# A nanobody against DNA polymerase III subunit beta

Our target is DNA polymerase III subunit beta from Chromatiaceae: MGAAMTPDSLTLDAARRFLDTVASLYPFRQAWLFGSRARGDARPDSDLDIALLLKGPRGAFIPAKLALDDLAYDVLLETGIHIQPLPLWQDDWDLPETFPNPALIAAIRREGVPL

Here is the starting nanobody, numbered sequentially like the target: QVQLQESGGGLVQAGGSLRLSCAASGSIYSKYILGWYRQAPGKQRELVAVIKGERPGYADSVKGRFTISRDNAKNTVYLQMDSLRPEDTAVYYCNATDSGFLSKNYWGQGTQVTVSS

Every structure and binding outcome here is computed, and none has been measured.

## CDR3 and CDR2

We begin with S99Y and L102E, both in the binder's CDR3, and computed binding goes down. Ser99 hydrogen-bonds to target Asp69, whereas tyrosine only rests against it and against Lys65 and Gln84. Position 102 hardly reaches the target either way. The lost bond may matter, and we keep the starting design.

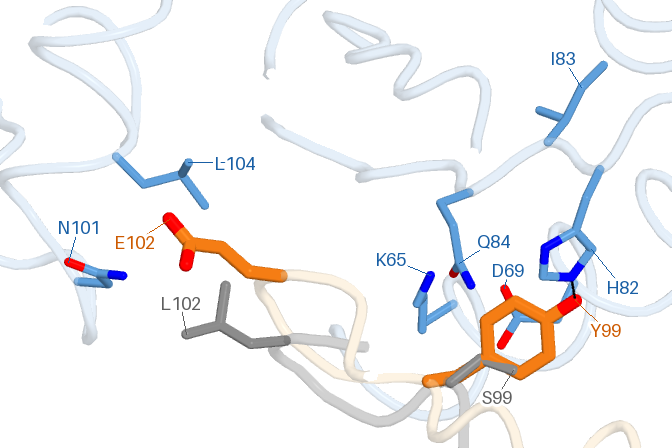
S99Y and L102E, with old side chains gray and new ones orange, near target Lys65, Asp69, Gln84 and Asn101 in blue. Here and below, any dashes link polar atoms that lie close in one sampled model; the text counts only contacts that most of the models share.

Round two tries V50Y in CDR2 and S103N in CDR3, and the variant ranks far lower. Val50 sits against target Tyr73 and Leu76, while Ser103 hydrogen-bonds to target Gln84. The model cannot place this variant reliably, so crowding by the larger tyrosine is only a guess.

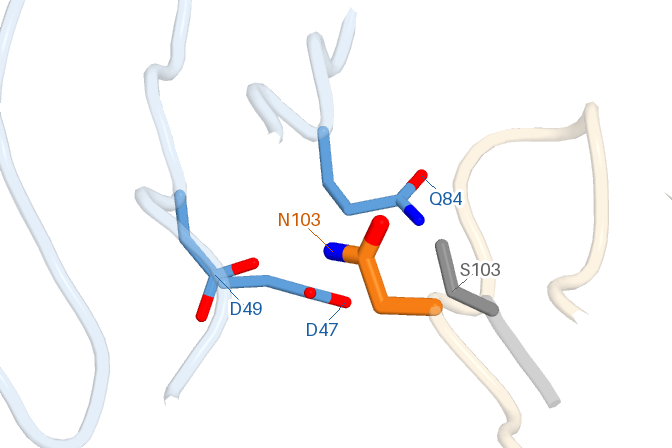
S103N laid onto the earlier design's pose, beside target Asp47, Asp49 and Gln84.

Next come G53R in CDR2 and S103D, and computed binding goes up. Gly53 has no steady partner, but arginine forms a salt bridge with Asp70, on an acidic target helix. Asp103 stays against target Gln84 without serine's hydrogen bond. The bridge is a plausible cause, though we cannot separate the mutations. Both enter the best design so far.

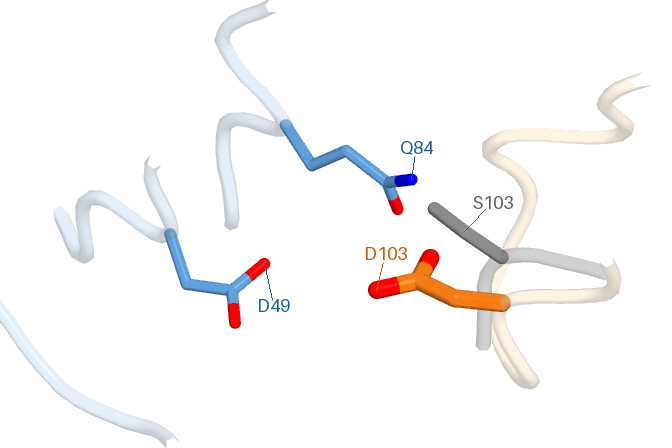
S103D beside target Asp49 and Gln84.

On that background, R53H with L102S is expected to be a much weaker binder. Histidine, shorter and mostly uncharged, only grazes target Asp70, so the salt bridge disappears. Position 102 trades one faint contact for another, and binder Ser99 loses its bond to target Asp69. This fits a useful role for Arg53, and we keep neither mutation.

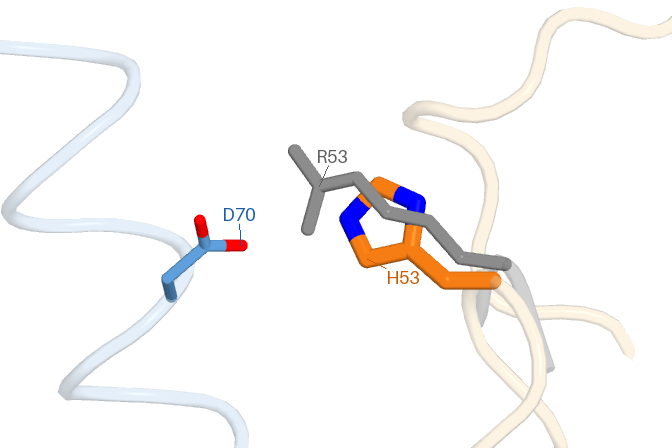
R53H beside target Asp70.

Round five combines L102E with D103R and ranks lower. Arg103 exchanges contact with target Gln84 for a salt bridge to Asp49, but Glu102 finds no stable partner, and binder Phe101 leaves target Asn101. So a new salt bridge does not guarantee a better prediction.

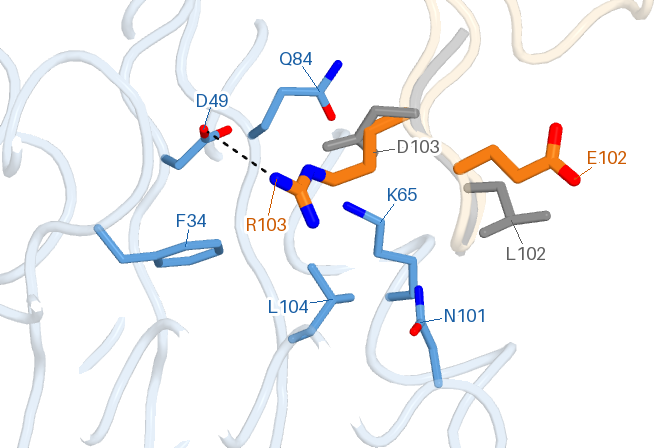
D103R and L102E among target Asp49, Gln84, Asn101 and Leu104.

What about K52R with D103T? Computed binding is essentially unchanged. Arg52 preserves lysine's salt bridge to target Asp70 and its contacts with Tyr73, and also reaches Asp69. Thr103 lies against target Gln84, as aspartate does. Either positive side chain seems to serve at 52, and the best design so far stays put.

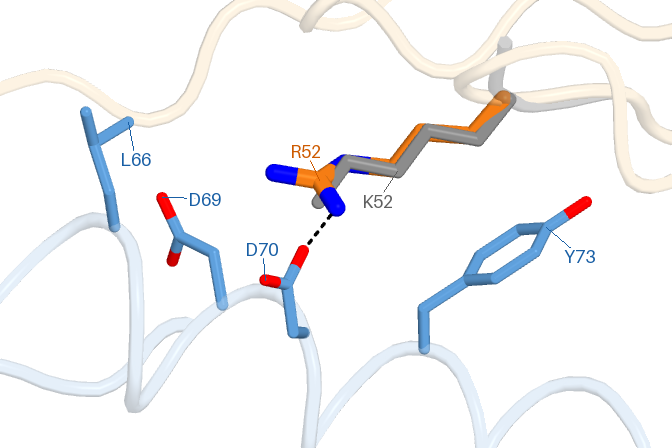
K52R with target Asp69, Asp70 and Tyr73.

## CDR3 and the target's strands and loops

Round seven brings L102E and N105H, and by the model this design is more likely to bind. Leu102 and Asn105 only brush the target. Now Glu102 lies against target Gly35, forms a salt bridge with Arg39 and makes a backbone hydrogen bond with Asp49, despite their like charges. His105 hydrogen-bonds to target Asp47 and leans on His82.

The neighbors shift too: binder Phe101 leaves target Phe61 and Phe99 for Phe34, and framework Tyr37 gains a hydrogen bond to target His82. Recall that L102E appears in two lower-ranking variants, so its value probably depends on how the whole loop sits. We carry both mutations forward.

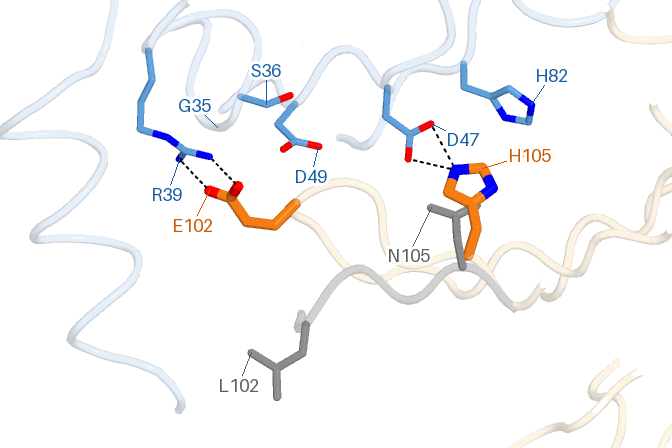
L102E and N105H, with the old binder laid onto the new pose, near target Arg39, Asp47, Asp49 and His82.

With G57Y and S99D, computed binding drops sharply. Gly57 skims target Tyr73 and Leu77, and Ser99 now has a backbone hydrogen bond with target Lys65. No dependable structure emerges for the variant. Tyrosine might crowd the helix, or aspartate might repel target Asp69, but we cannot tell.

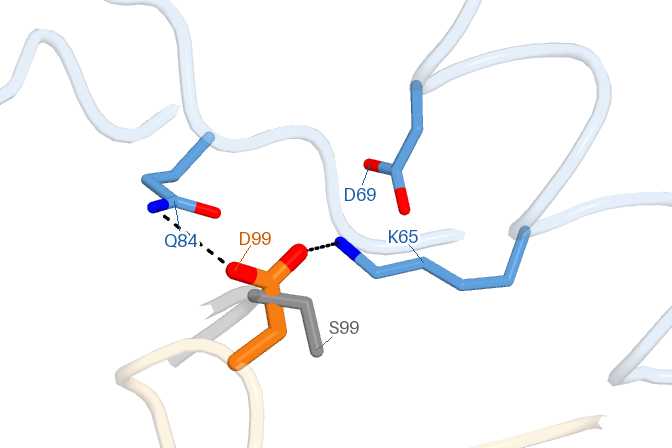
S99D near target Lys65, Asp69 and Gln84.

Round nine tests F101L and E102L, and the ranking holds about level. Binder Phe101 nestles among target residues including Phe34, Pro85, Leu86 and Leu104, while leucine settles on Phe61, Phe99 and Pro100. Leu102 gives up the bridge to target Arg39 for contact with Leu104. The loop appears to have a comparable, more hydrophobic arrangement, but we retain Phe101 and Glu102.

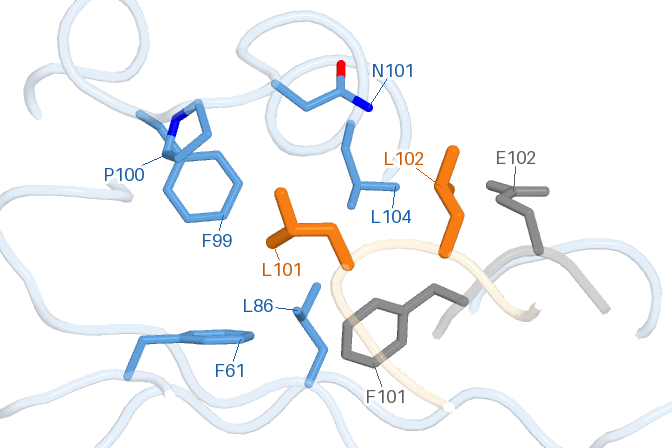
F101L and E102L, with the old binder laid onto the new pose, near target Phe61, Phe99, Pro100 and Leu104.

## Along the target helix

Now take I33L in CDR1 and V50I in CDR2. The pair ranks far lower. Ile33 and Val50 both press against target Tyr73 and Leu76, and Ile33 also meets His82. The variant has no trustworthy pose to inspect. Since both mutations preserve hydrophobic character, I suspect this patch is sensitive to exact shape.

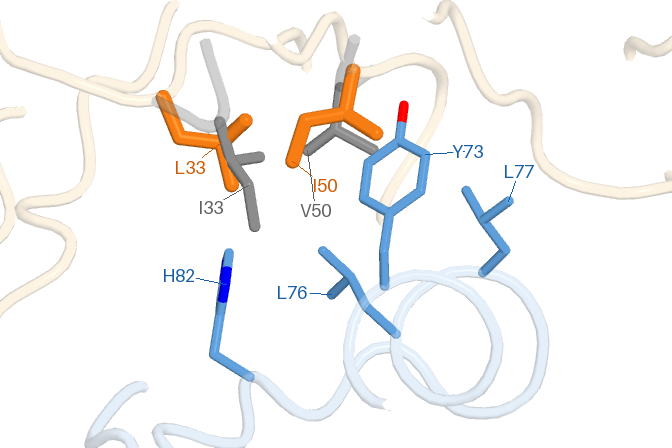
V50I and I33L with target Tyr73, Leu76, Leu77 and His82.

Round eleven makes S99Y alone, and computed binding goes down steeply. Tyrosine replaces serine's backbone bond to target Lys65 with contacts on Asp69 and Gln84 and a hydrogen bond to His82. Meanwhile, binder Phe101 comes away from target Phe34 and Asp49. Here we can blame one mutation, whose bulk probably unseats its neighbors.

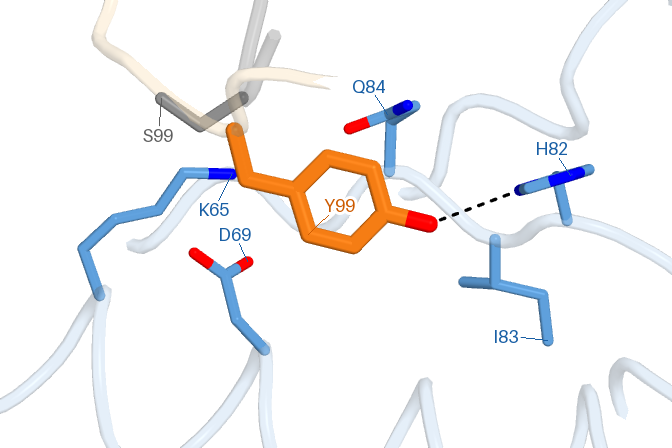
S99Y among target Lys65, Asp69, His82 and Gln84.

Round twelve makes K31A alone, in CDR1, and the result is expected to be a stronger binder. Lys31 only glances off target Leu66, and alanine has no lasting contact. Elsewhere, binder Asp98 loses a backbone hydrogen bond to target Gln84. The contacts do not explain the gain, but Ala31 joins the best design so far.

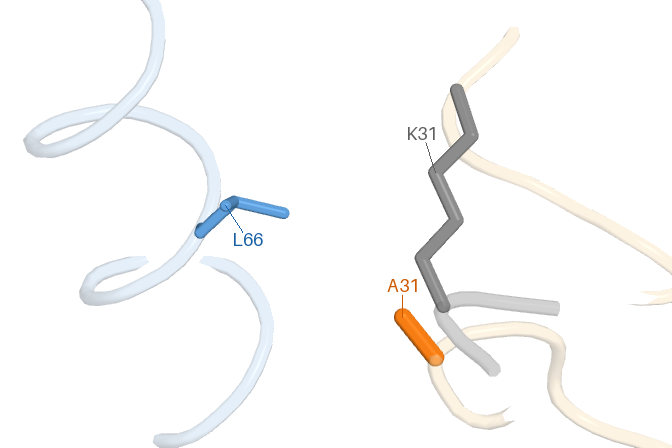
K31A near target Leu66.

## The middle of CDR3 and the length of CDR2

G100Y with D103Y is much less likely to bind, by the model. By this point Asp103 hydrogen-bonds to target Ser36, Ser46 and the backbone of Asp47, good partners for a carboxylate. Tyr103 lies against target Lys65 instead. Tyr100 reaches target Ile62 and Leu66, where glycine makes only faint contacts elsewhere, and binder Phe101 loses several partners. The large rings seem to displace the loop.

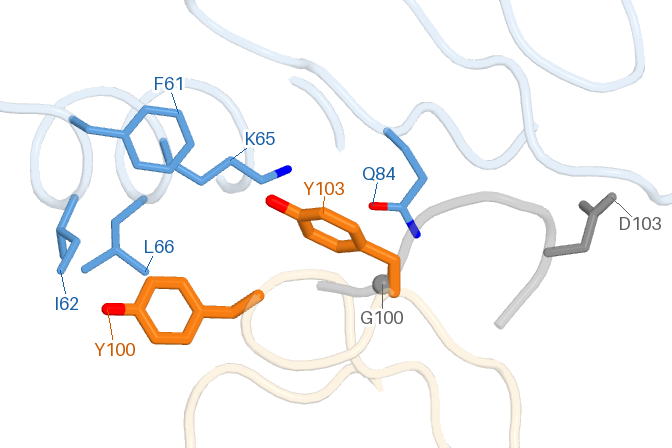
D103Y and G100Y, with the old binder laid onto the new pose, near target Ile62, Lys65 and Leu66.

Round fourteen pairs I51L with R53H and ranks lower. Position 51 just skims target Tyr73 with either side chain, while His53 again forfeits the salt bridge to target Asp70. New CDR3 contacts with target His82 and Gln84 do not compensate. Both histidine variants point toward the bridge, though neither isolates it.

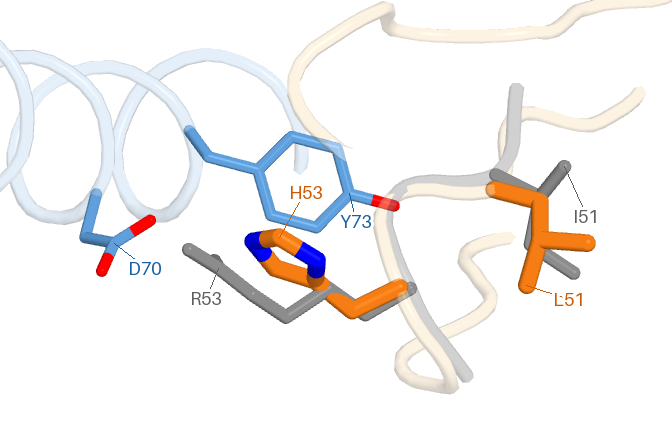
R53H and I51L beside target Asp70 and Tyr73.

When we make G100T and D103S, computed binding falls a long way. Ser103 bonds to target Asp47 and touches Gln84, but lacks aspartate's bonds to Ser36 and Ser46. Thr100, like glycine, offers little contact, and binder Phe101 loses target Asp49 and Gln84. The loop may need glycine's flexibility, aspartate's bonds, or both.

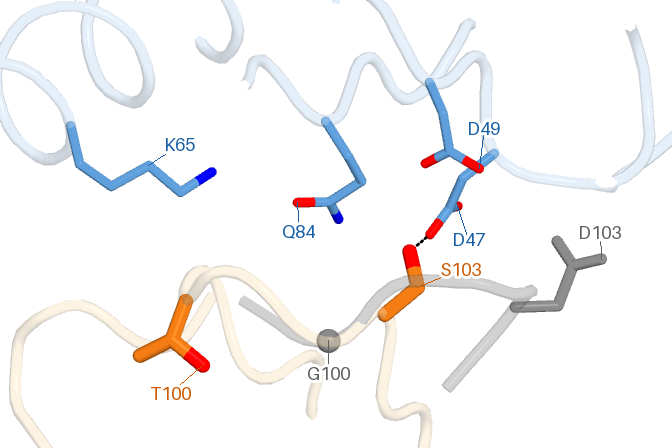
D103S and G100T, with the old binder laid onto the new pose, near target Asp47, Asp49, Lys65 and Gln84.

Round sixteen introduces P56R and G57L, giving what is expected to be a far weaker binder. Pro56 and Gly57 only brush target Tyr73 and Leu77, and the variant's placement is too uncertain to read. Proline and glycine often set a loop's shape, so replacing them may distort CDR2.

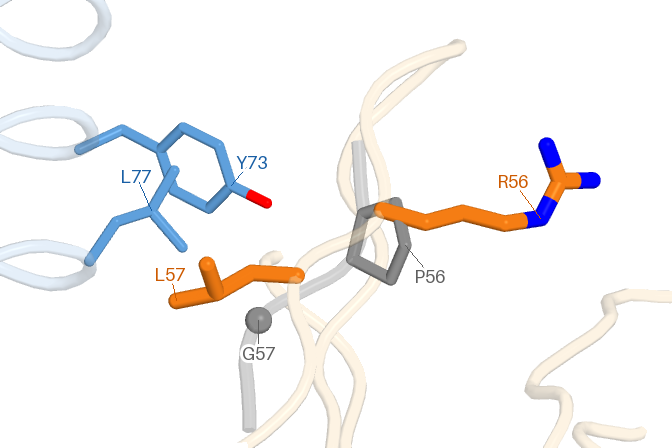
G57L and P56R near target Tyr73 and Leu77.

## The whole interface

The best design overall comes from round twelve, carries K31A, G53R, L102E, S103D and N105H, and ranks far higher than the start, with a confidently predicted interface: QVQLQESGGGLVQAGGSLRLSCAASGSIYSAYILGWYRQAPGKQRELVAVIKRERPGYADSVKGRFTISRDNAKNTVYLQMDSLRPEDTAVYYCNATDSGFEDKHYWGQGTQVTVSS

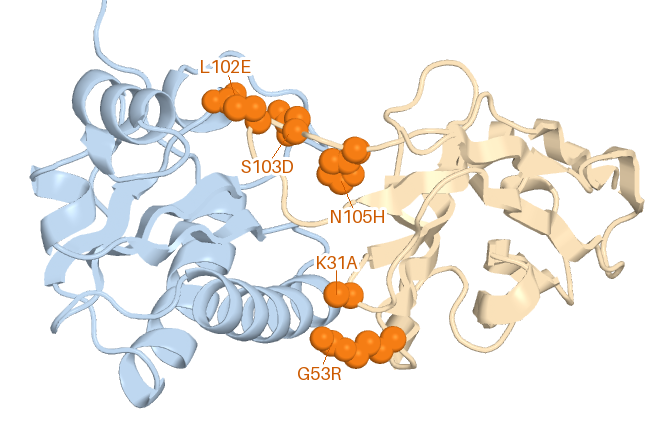
The final complex, with the target pale blue, the binder pale orange and the side chains that differ from the start as orange spheres.

So what does this target want? Along its helix, the predictions favor positive side chains at binder positions 52, 53 and 55, facing target Asp70 and Asp74. Beside them, they favor the branched hydrophobic Ile33 and Val50 against target Tyr73 and Leu76. Alanine is preferred to lysine at 31, for reasons that remain unclear.

In CDR3, they favor a hydrophobic residue at 101, Glu102 facing target Arg39, Asp103 bonding to target Ser36 and Ser46, and His105 against target Asp47 and His82. Leucines at both 101 and 102 do about as well. The modelled framework adds Tyr37, Gln44 and Arg45, which meet target His82, Pro44 and Asp45 respectively.

The predictions argue against tyrosine at 99. With less certainty, because these mutations come in pairs, they also discourage histidine at 53, reshaping positions 33 and 50, and replacing Pro56, Gly57 or Gly100. They favor keeping small residues in these loops, where extra bulk can cost a neighbor its contacts.